Reading an antibody interface on the toxin RelE

The starting design was an antibody Fv that sat on its target through the three CDR loops of its heavy chain. The target was the addiction module toxin RelE from unclassified Gammaproteobacteria, possibly just one domain of it. Every structure here was modelled, and every verdict on binding is a prediction drawn from the modelled interface, not a measurement.

Target: MRIFKTKSFHRWAKCESVSDVMLKKAVNEITQGLIDADLGGGLLKKRVARQGEGKRSGFRILIAYRPTVRLIFLFGYAKNERDNIIQSELILLRDFSRHFLNDSDMEMQVRIKRGELIEVF

Starting design: VH: QVQLVQSGPEVKKPGASVKVSCKASGYFFELFAISWVRQAPGQGLEWLGWIFTFFPSENYAQKFQGRVTMTTDTSTSTASMELRSLRSDDTAVYYCARDNHIDYKDKDGKYVTWFDPWGQGTLVTVSS VL: DIQMTQSPVSLSASVGDRVTITCRASQSIGNFLNWYQQKPGRAPKLLIYYTSTLHTGGPSRFSGRGSETEFSLTISSLQPEDFATYYCQQIYDDPTTFGQGTKLEIK

Predicted complex (target, then binder):
């Protein structure tokens, strides 16, 4: 299964010191069904602990996931910035999720070439 | 509250440049494009382009290609539009608007978009 | 560029009247059309998107219809706050373009 980050998520993860190692741990948990919410359209919410903190006070990450196909880290935020995603954001994120999950492998390669997505190895 | 607040009015001479800023609040700034639209006195609305931080990408109307530059600063949730080589017919109120650009495609693969909310507008006057 | 032509350019009406404003596209645009309301000195405000979907919290007296090249905005019973300029916008092709506006004035 191929794993990607959006450019926006990559910038956020770098600023918040969220490593690819931490992201791969989150992927393992997600594939085991350990998620905090299913938001529809393949969009999931997952809590990720900050260094030295529990998951409840750490980061929230939004992921597009279709088992055996691909996983895309879309957006991340800290709980102290926001408690909830507003409806207009949720609609947009679901649309991004469907779009990324329904793309052919060729279309995904175009996105990587454009710098919209970064693969996680 | 989703809100866009723009910089104050500008008076410029022909040939100068202007930069209008637009500060967003109440939503995740990176998730939406910002469109820029102008309205000359007593006239209708004219789209200049959009900028989107998420991917990133931008798209300028052909009429403004080469004269306009749009940027964003995610740390301050601020979009900016710079218009260069100003002429008297660039006198207008310039609006930023949150572009609800959903990859929700109709059956024809077209995006459904709309502008909501709009900033309060910035009057730019270009006079000799 | 797709040209959007509104009619009438201006209109006088009384509170309680039923008003219809039309918008014509220079080519077929499917249902990719929005309506905005603008009061003097104010920014435009979304009323209707995708031909007929009323924006959340918008007054139910506003309705949109049409397809392809012919569209209309109807106000079923005019209120004092509805006196404004109305713009259609095509969202089918770049650049997105607006009609020239219809000014609705009190009679």

Residues are numbered sequentially along each chain. H: marks the heavy chain, L: the light chain, and target residues have no prefix.

In CDR-H1, H:F28, H:L31 and H:F32 lay across the target's strand residues F75 and Y77 and the helix bearing S88, E89, L92 and L93. CDR-H2 gathered phenylalanines around F96 and also reached K7 and R11 on another helix. CDR-H3 met I91, D95 and H99.

The first candidate changed Y to R at position H:111, in CDR-H3, where tyrosine had only grazed H99. Put simply, the mutation was predicted to make the binder stick more tightly, and it was kept. The arginine found no stable partner, while H:R98 gained a hydrogen bond to S88 and H:D103 stopped packing against D95. Positive charge may have suited the neighbourhood of acidic D95, but no direct contact explained the gain.

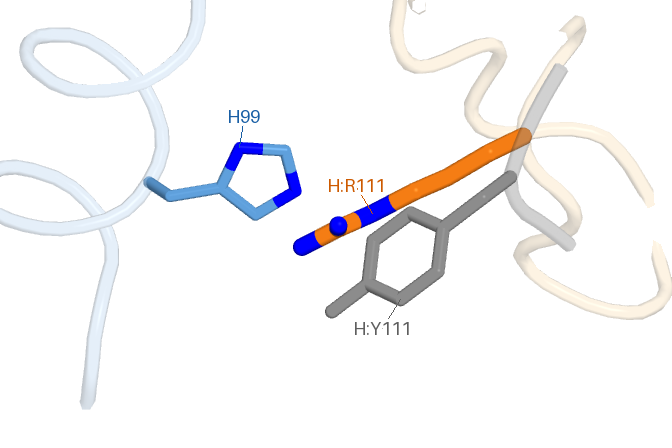
Y to R at H:111 near H99, with the old side chain gray, the new one orange and target residues blue. In every panel, a dashed line is a polar contact in that particular model; the text follows the consensus of the predictions, so the two can differ.

Next came D to E at position H:103. The aspartate had rested against H99 and hydrogen bonded to it, close to the like charge of D95. As for binding, the prediction was essentially unchanged, and aspartate stayed. Glutamate kept the packing but not the hydrogen bond, and being an acid too, it presumably did nothing to ease the repulsion.

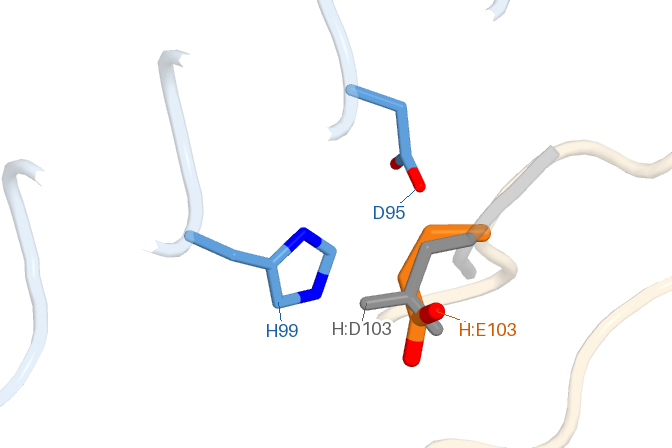
D to E at H:103, with D95 and H99.

Another candidate changed I to L at position H:102, which had leaned on I91. The variant looked, in the model, neither better nor worse than the best design so far and was set aside. Leucine made the same contact, suggesting that the exact branching mattered little.

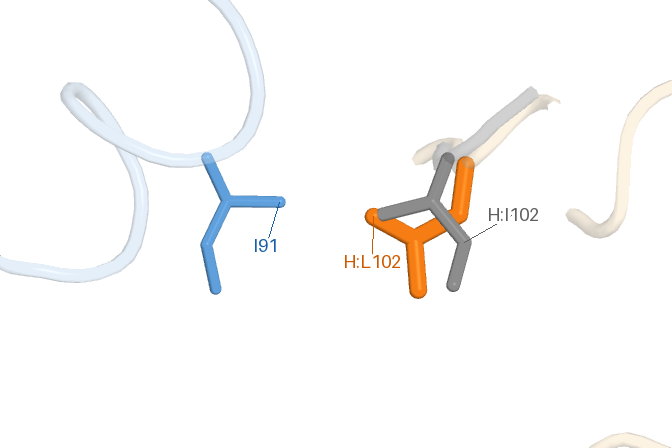
I to L at H:102, beside I91.

Two CDR-H2 mutations then came together, T to D at position H:53 and P to D at position H:56. The threonine's backbone had hydrogen bonded to R11, and the proline had brushed K7. The pair seemed to help predicted binding, and both were carried forward. H:D53 kept the backbone bond and added a salt bridge to R11, H:D56 packed and formed a salt bridge with K7, and H:R111 gained a hydrogen bond to H99. Acids facing a basic patch were the likely reason, though neither could be credited separately.

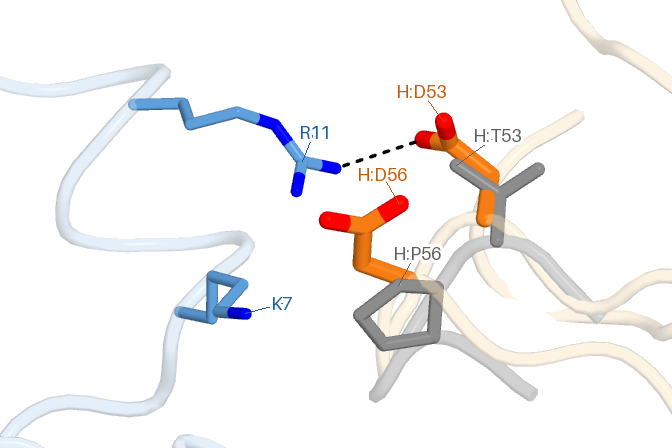
T to D at H:53 and P to D at H:56, with K7 and R11.

The following candidate changed F to R at position H:52, whose ring had rested on F96. In short, the binder was expected to hold more tightly, and the arginine was retained. It made only glancing contact with L92 and F96, but H:D103 now reached I91 and formed a salt bridge with R94. Meanwhile H:D53 lost its backbone bond to R11, H:F55 left E116, and H:H101 left F96. The benefit may have come indirectly, from the loops resettling.

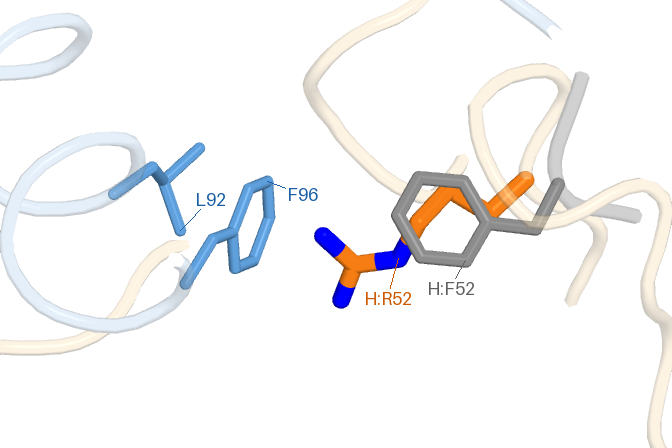
F to R at H:52, with L92 and F96.

Then came L to D at position H:31 with F to L at position H:54. H:L31 had nestled against F75, E89 and L93, and H:F54 against T6, S8, L74 and F96. Turning to the outcome, the pair badly hurt predicted binding and was dropped. The model could not place the binder reliably, so no new contacts could be read. An acid among hydrophobic groups and beside E89 was a plausible cause, as was the missing ring.

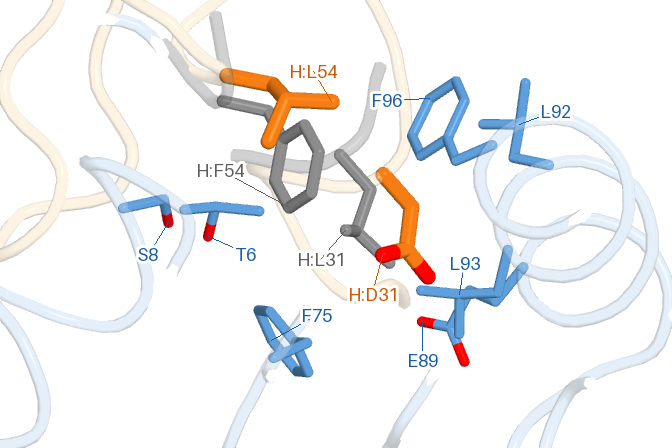
L to D at H:31 and F to L at H:54, laid onto the earlier pose, with target residues including F75, E89, L93 and F96.

One candidate combined L to G at position H:31, F to T at H:32, D to R at H:53 and F to M at H:55. Besides the leucine's contacts, these positions had supplied packing on S88, E89 and L92, the salt bridge to R11, and packing on F96 and F100. This variant looked like a far worse binder in the prediction and was discarded. Its placement was also too uncertain to interpret. Stripping hydrophobic bulk while facing R11 with a positive charge probably cost too much, but the blame could not be divided.

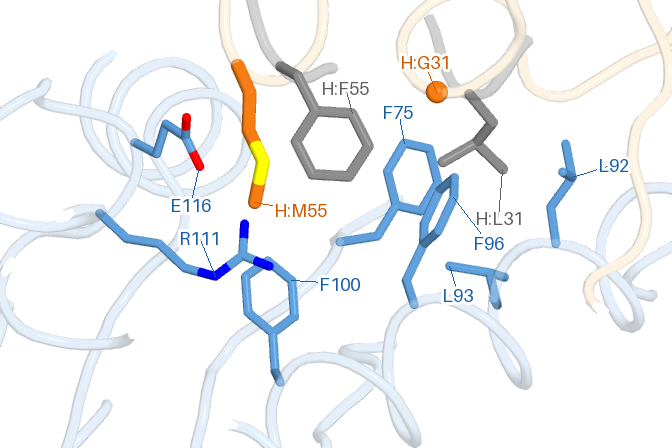
L to G at H:31 and F to M at H:55, laid onto the earlier pose, with target residues including F75, L93, F96 and F100.

F to Q at position H:32 was tried alone, replacing the ring that lay along S88, E89 and L92. It appeared to hurt computed binding severely, so phenylalanine stayed. Glutamine hydrogen bonded to S88 and still touched L92, but no longer packed on E89. H:H101 also lost its hold on D95, and H:D103 left I91. A new hydrogen bond apparently could not replace a broad ring lying against the helix.

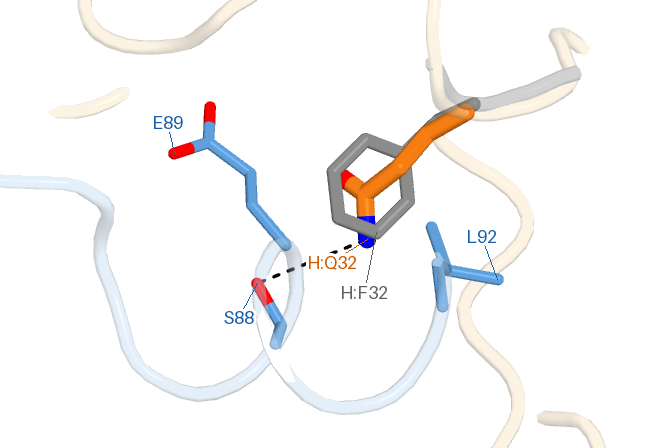
F to Q at H:32, with S88, E89 and L92.

The next pairing was H to V at position H:101 and G to S at position L:30. The histidine had packed on L92 and D95 and hydrogen bonded to D95, while the glycine, in CDR-L1, had no lasting contact. Simply put, the binder was predicted to stick about as before, and neither mutation was kept. Valine retained only L92 and serine found no partner, so the bond to D95 seemed dispensable.

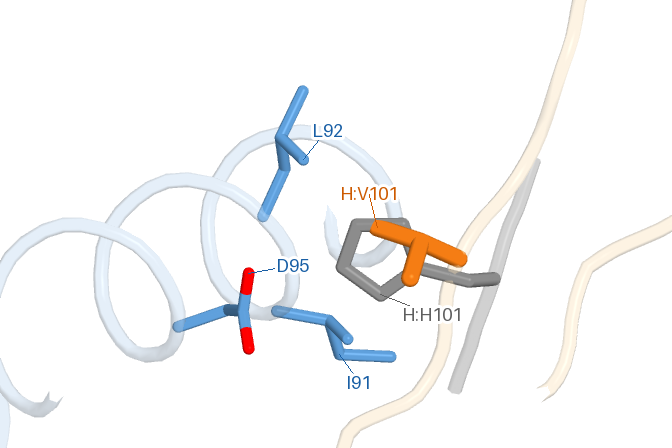
H to V at H:101, with I91, L92 and D95.

D to S at position L:94 altered a CDR-L3 residue that made no regular contact with RelE. Regarding binding, the model saw no real change, and the mutation was left behind. Serine did not engage the target either, which probably explained the indifference.

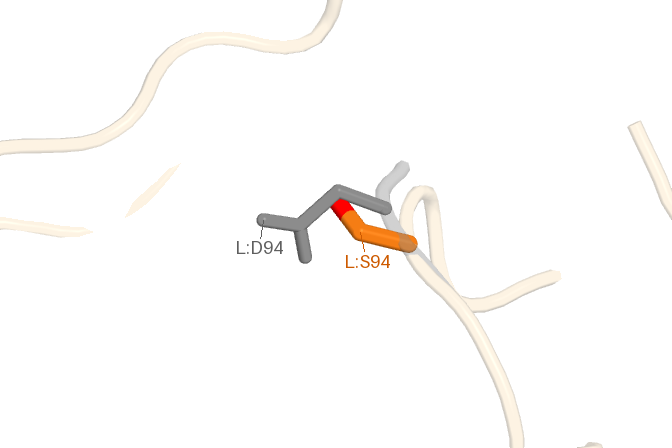
D to S at L:94, with no target residue close enough to draw.

Another candidate joined E to F at position H:30 with F to V at position H:54. The glutamate had been lying against F75, and the phenylalanine against T6, S8, L74 and F96. The variant was modelled as a much weaker binder than the best design so far and was rejected. H:F30 still met F75, but H:V54 gave up T6 and L74. Among other shifts, H:L31 traded F75 for F96, and CDR-H3 lost packing on I91 and D95. Valine was probably too small for its site, although the H:30 mutation may have contributed.

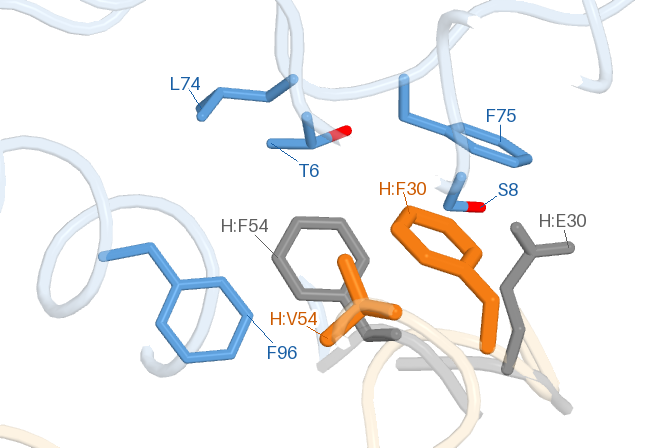
E to F at H:30 and F to V at H:54, with T6, S8, L74, F75 and F96.

Then F to Y at position H:28, L to F at H:31, D to R at H:53 and D to G at H:103 were combined. H:F28 had covered F75, Y77, R82 and E89, with a backbone hydrogen bond to E89, and H:L31 had met F75, E89 and L93. H:D53 had paired with R11, and H:D103 with R94 and R98 while touching I91. The set seemed to damage predicted binding greatly and was not kept. The binder shifted on the target. Tyrosine lost packing on Y77 and E89, H:F31 kept the leucine's partners, H:R53 pressed against the like charge of R11, and glycine held nothing. Repulsion and lost contacts probably outweighed gains such as a salt bridge from H:E30 to R11.

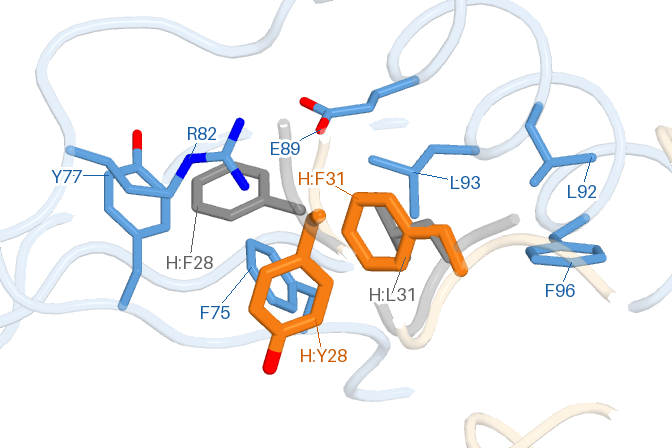
F to Y at H:28 and L to F at H:31, with target residues including F75, Y77, R82, E89 and L93.

G to S at position L:30 returned on its own, at a site with no persistent target contact. Plainly stated, the expected grip stayed about the same, and glycine remained. Serine likewise made no contact, so it presumably had little to influence.

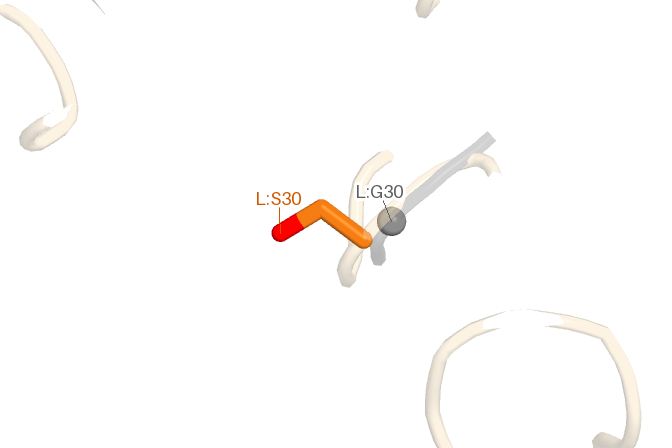
G to S at L:30, with no target residue near enough to show.

H to V at position H:101 was also tested alone, removing the histidine that met L92 and D95. Here the effect on predicted binding was negligible, and the mutation was not adopted. Valine again kept L92 and gave up D95, suggesting that hydrophobic contact was enough.

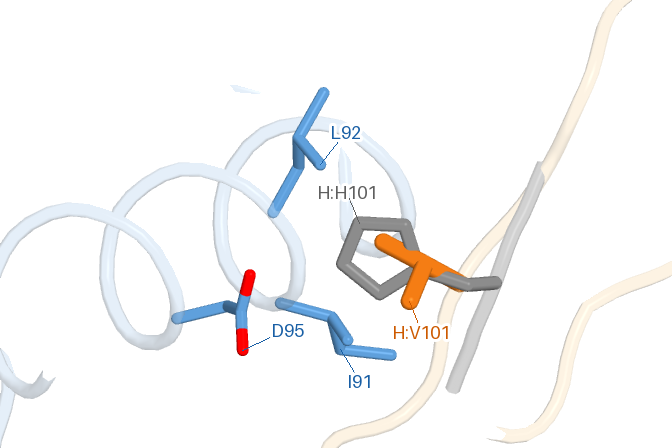
H to V at H:101, shown with I91, L92 and D95.

D to A at position H:53 changed the residue that formed a salt bridge with R11. The variant looked no better and no worse in the computation, so aspartate stayed. Alanine hardly reached R11, and H:D103 lost its salt bridge to R94. Neither bridge seemed essential, perhaps because water competes well for charged groups. This hinted, without proof, that H:D56 had mattered more in the earlier pair.

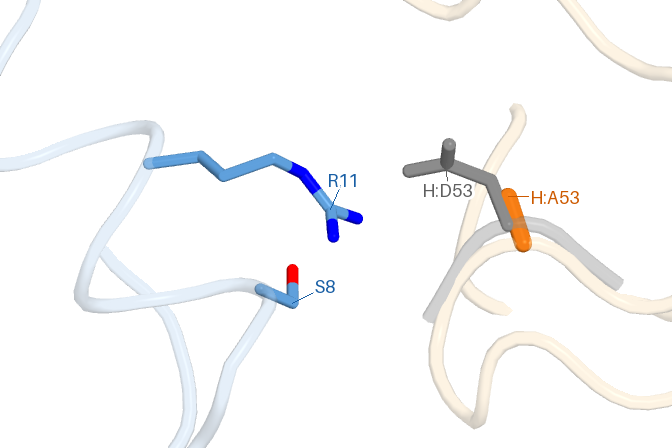
D to A at H:53, with S8 and R11.

A further candidate combined D to E at position H:99, H to V at H:101, I to S at H:102 and N to K at L:31. The histidine had engaged L92 and D95, the isoleucine had skimmed I91, and the other two had no steady partners. Together they seemed to help predicted binding, and all were carried forward. H:V101 now packed on I91 as well as L92, H:S102 still skimmed I91, and H:E99 and L:K31 remained unengaged. Elsewhere H:L31 reached F96, H:F55 reached H99, and framework residue H:T74 hydrogen bonded to R11, while H:D103 let go of R94. Since valine alone had been neutral, the gain probably needed at least one other mutation, perhaps through a snugger overall fit.

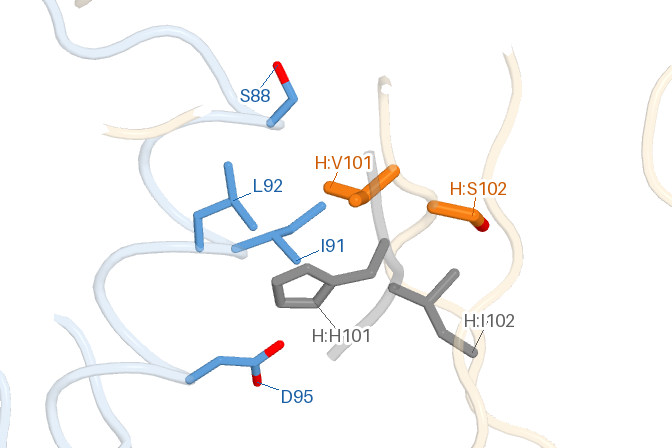
H to V at H:101 and I to S at H:102, with S88, I91, L92 and D95.

D to S at position L:94 was then tried on this new background, where the aspartate still lacked a target partner. Put simply, the binder was predicted to stick much as before, and the mutation was not kept. Serine again made no stable contact, consistent with a position outside the interface.

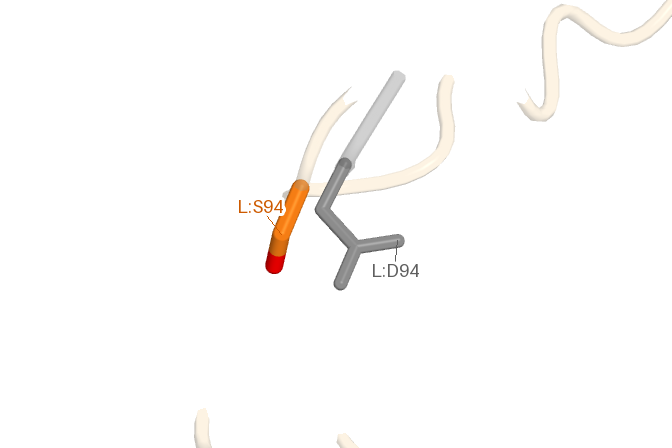
D to S at L:94, again with no target residue within drawing range.

The best design overall therefore carried H:R52, H:D53, H:D56, H:E99, H:V101, H:S102, H:R111 and L:K31. It was predicted to bind far better than the start, with a confidently modelled interface.

Final design: VH: QVQLVQSGPEVKKPGASVKVSCKASGYFFELFAISWVRQAPGQGLEWLGWIRDFFDSENYAQKFQGRVTMTTDTSTSTASMELRSLRSDDTAVYYCARENVSDYKDKDGKRVTWFDPWGQGTLVTVSS VL: DIQMTQSPVSLSASVGDRVTITCRASQSIGKFLNWYQQKPGRAPKLLIYYTSTLHTGGPSRFSGRGSETEFSLTISSLQPEDFATYYCQQIYDDPTTFGQGTKLEIK

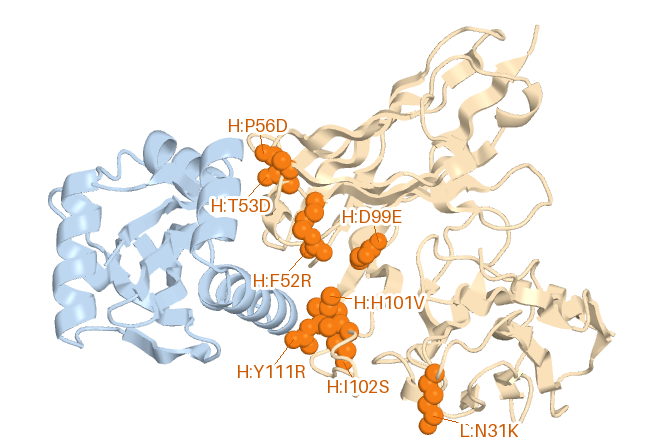
The whole final complex, with the target pale blue, the binder pale orange and side chains that differ from the start as orange spheres.

What did this target want? The predictions favored large hydrophobic side chains over the surface formed by L74, F75, L92, L93, F96 and F100. The clearest case was phenylalanine at H:32, where a single polar replacement was very costly. H:F28, H:L31, H:F54 and H:F55 also carried the modelled interface, though they were only ever changed alongside other positions. At H:101, valine sufficed against I91 and L92.

Around that core, the predictions favored mostly complementary charge, with an acid at H:56 facing K7 and an acid, or simply alanine, at H:53 facing R11. Arginine was preferred at H:52 and at H:111, which in the final model joined H:K105 in forming salt bridges to D95. The candidates with the poorest predicted binding had shrunk the core side chains, made them polar, or included an arginine facing R11. Serine at L:30 or L:94, away from the target, offered no predicted benefit.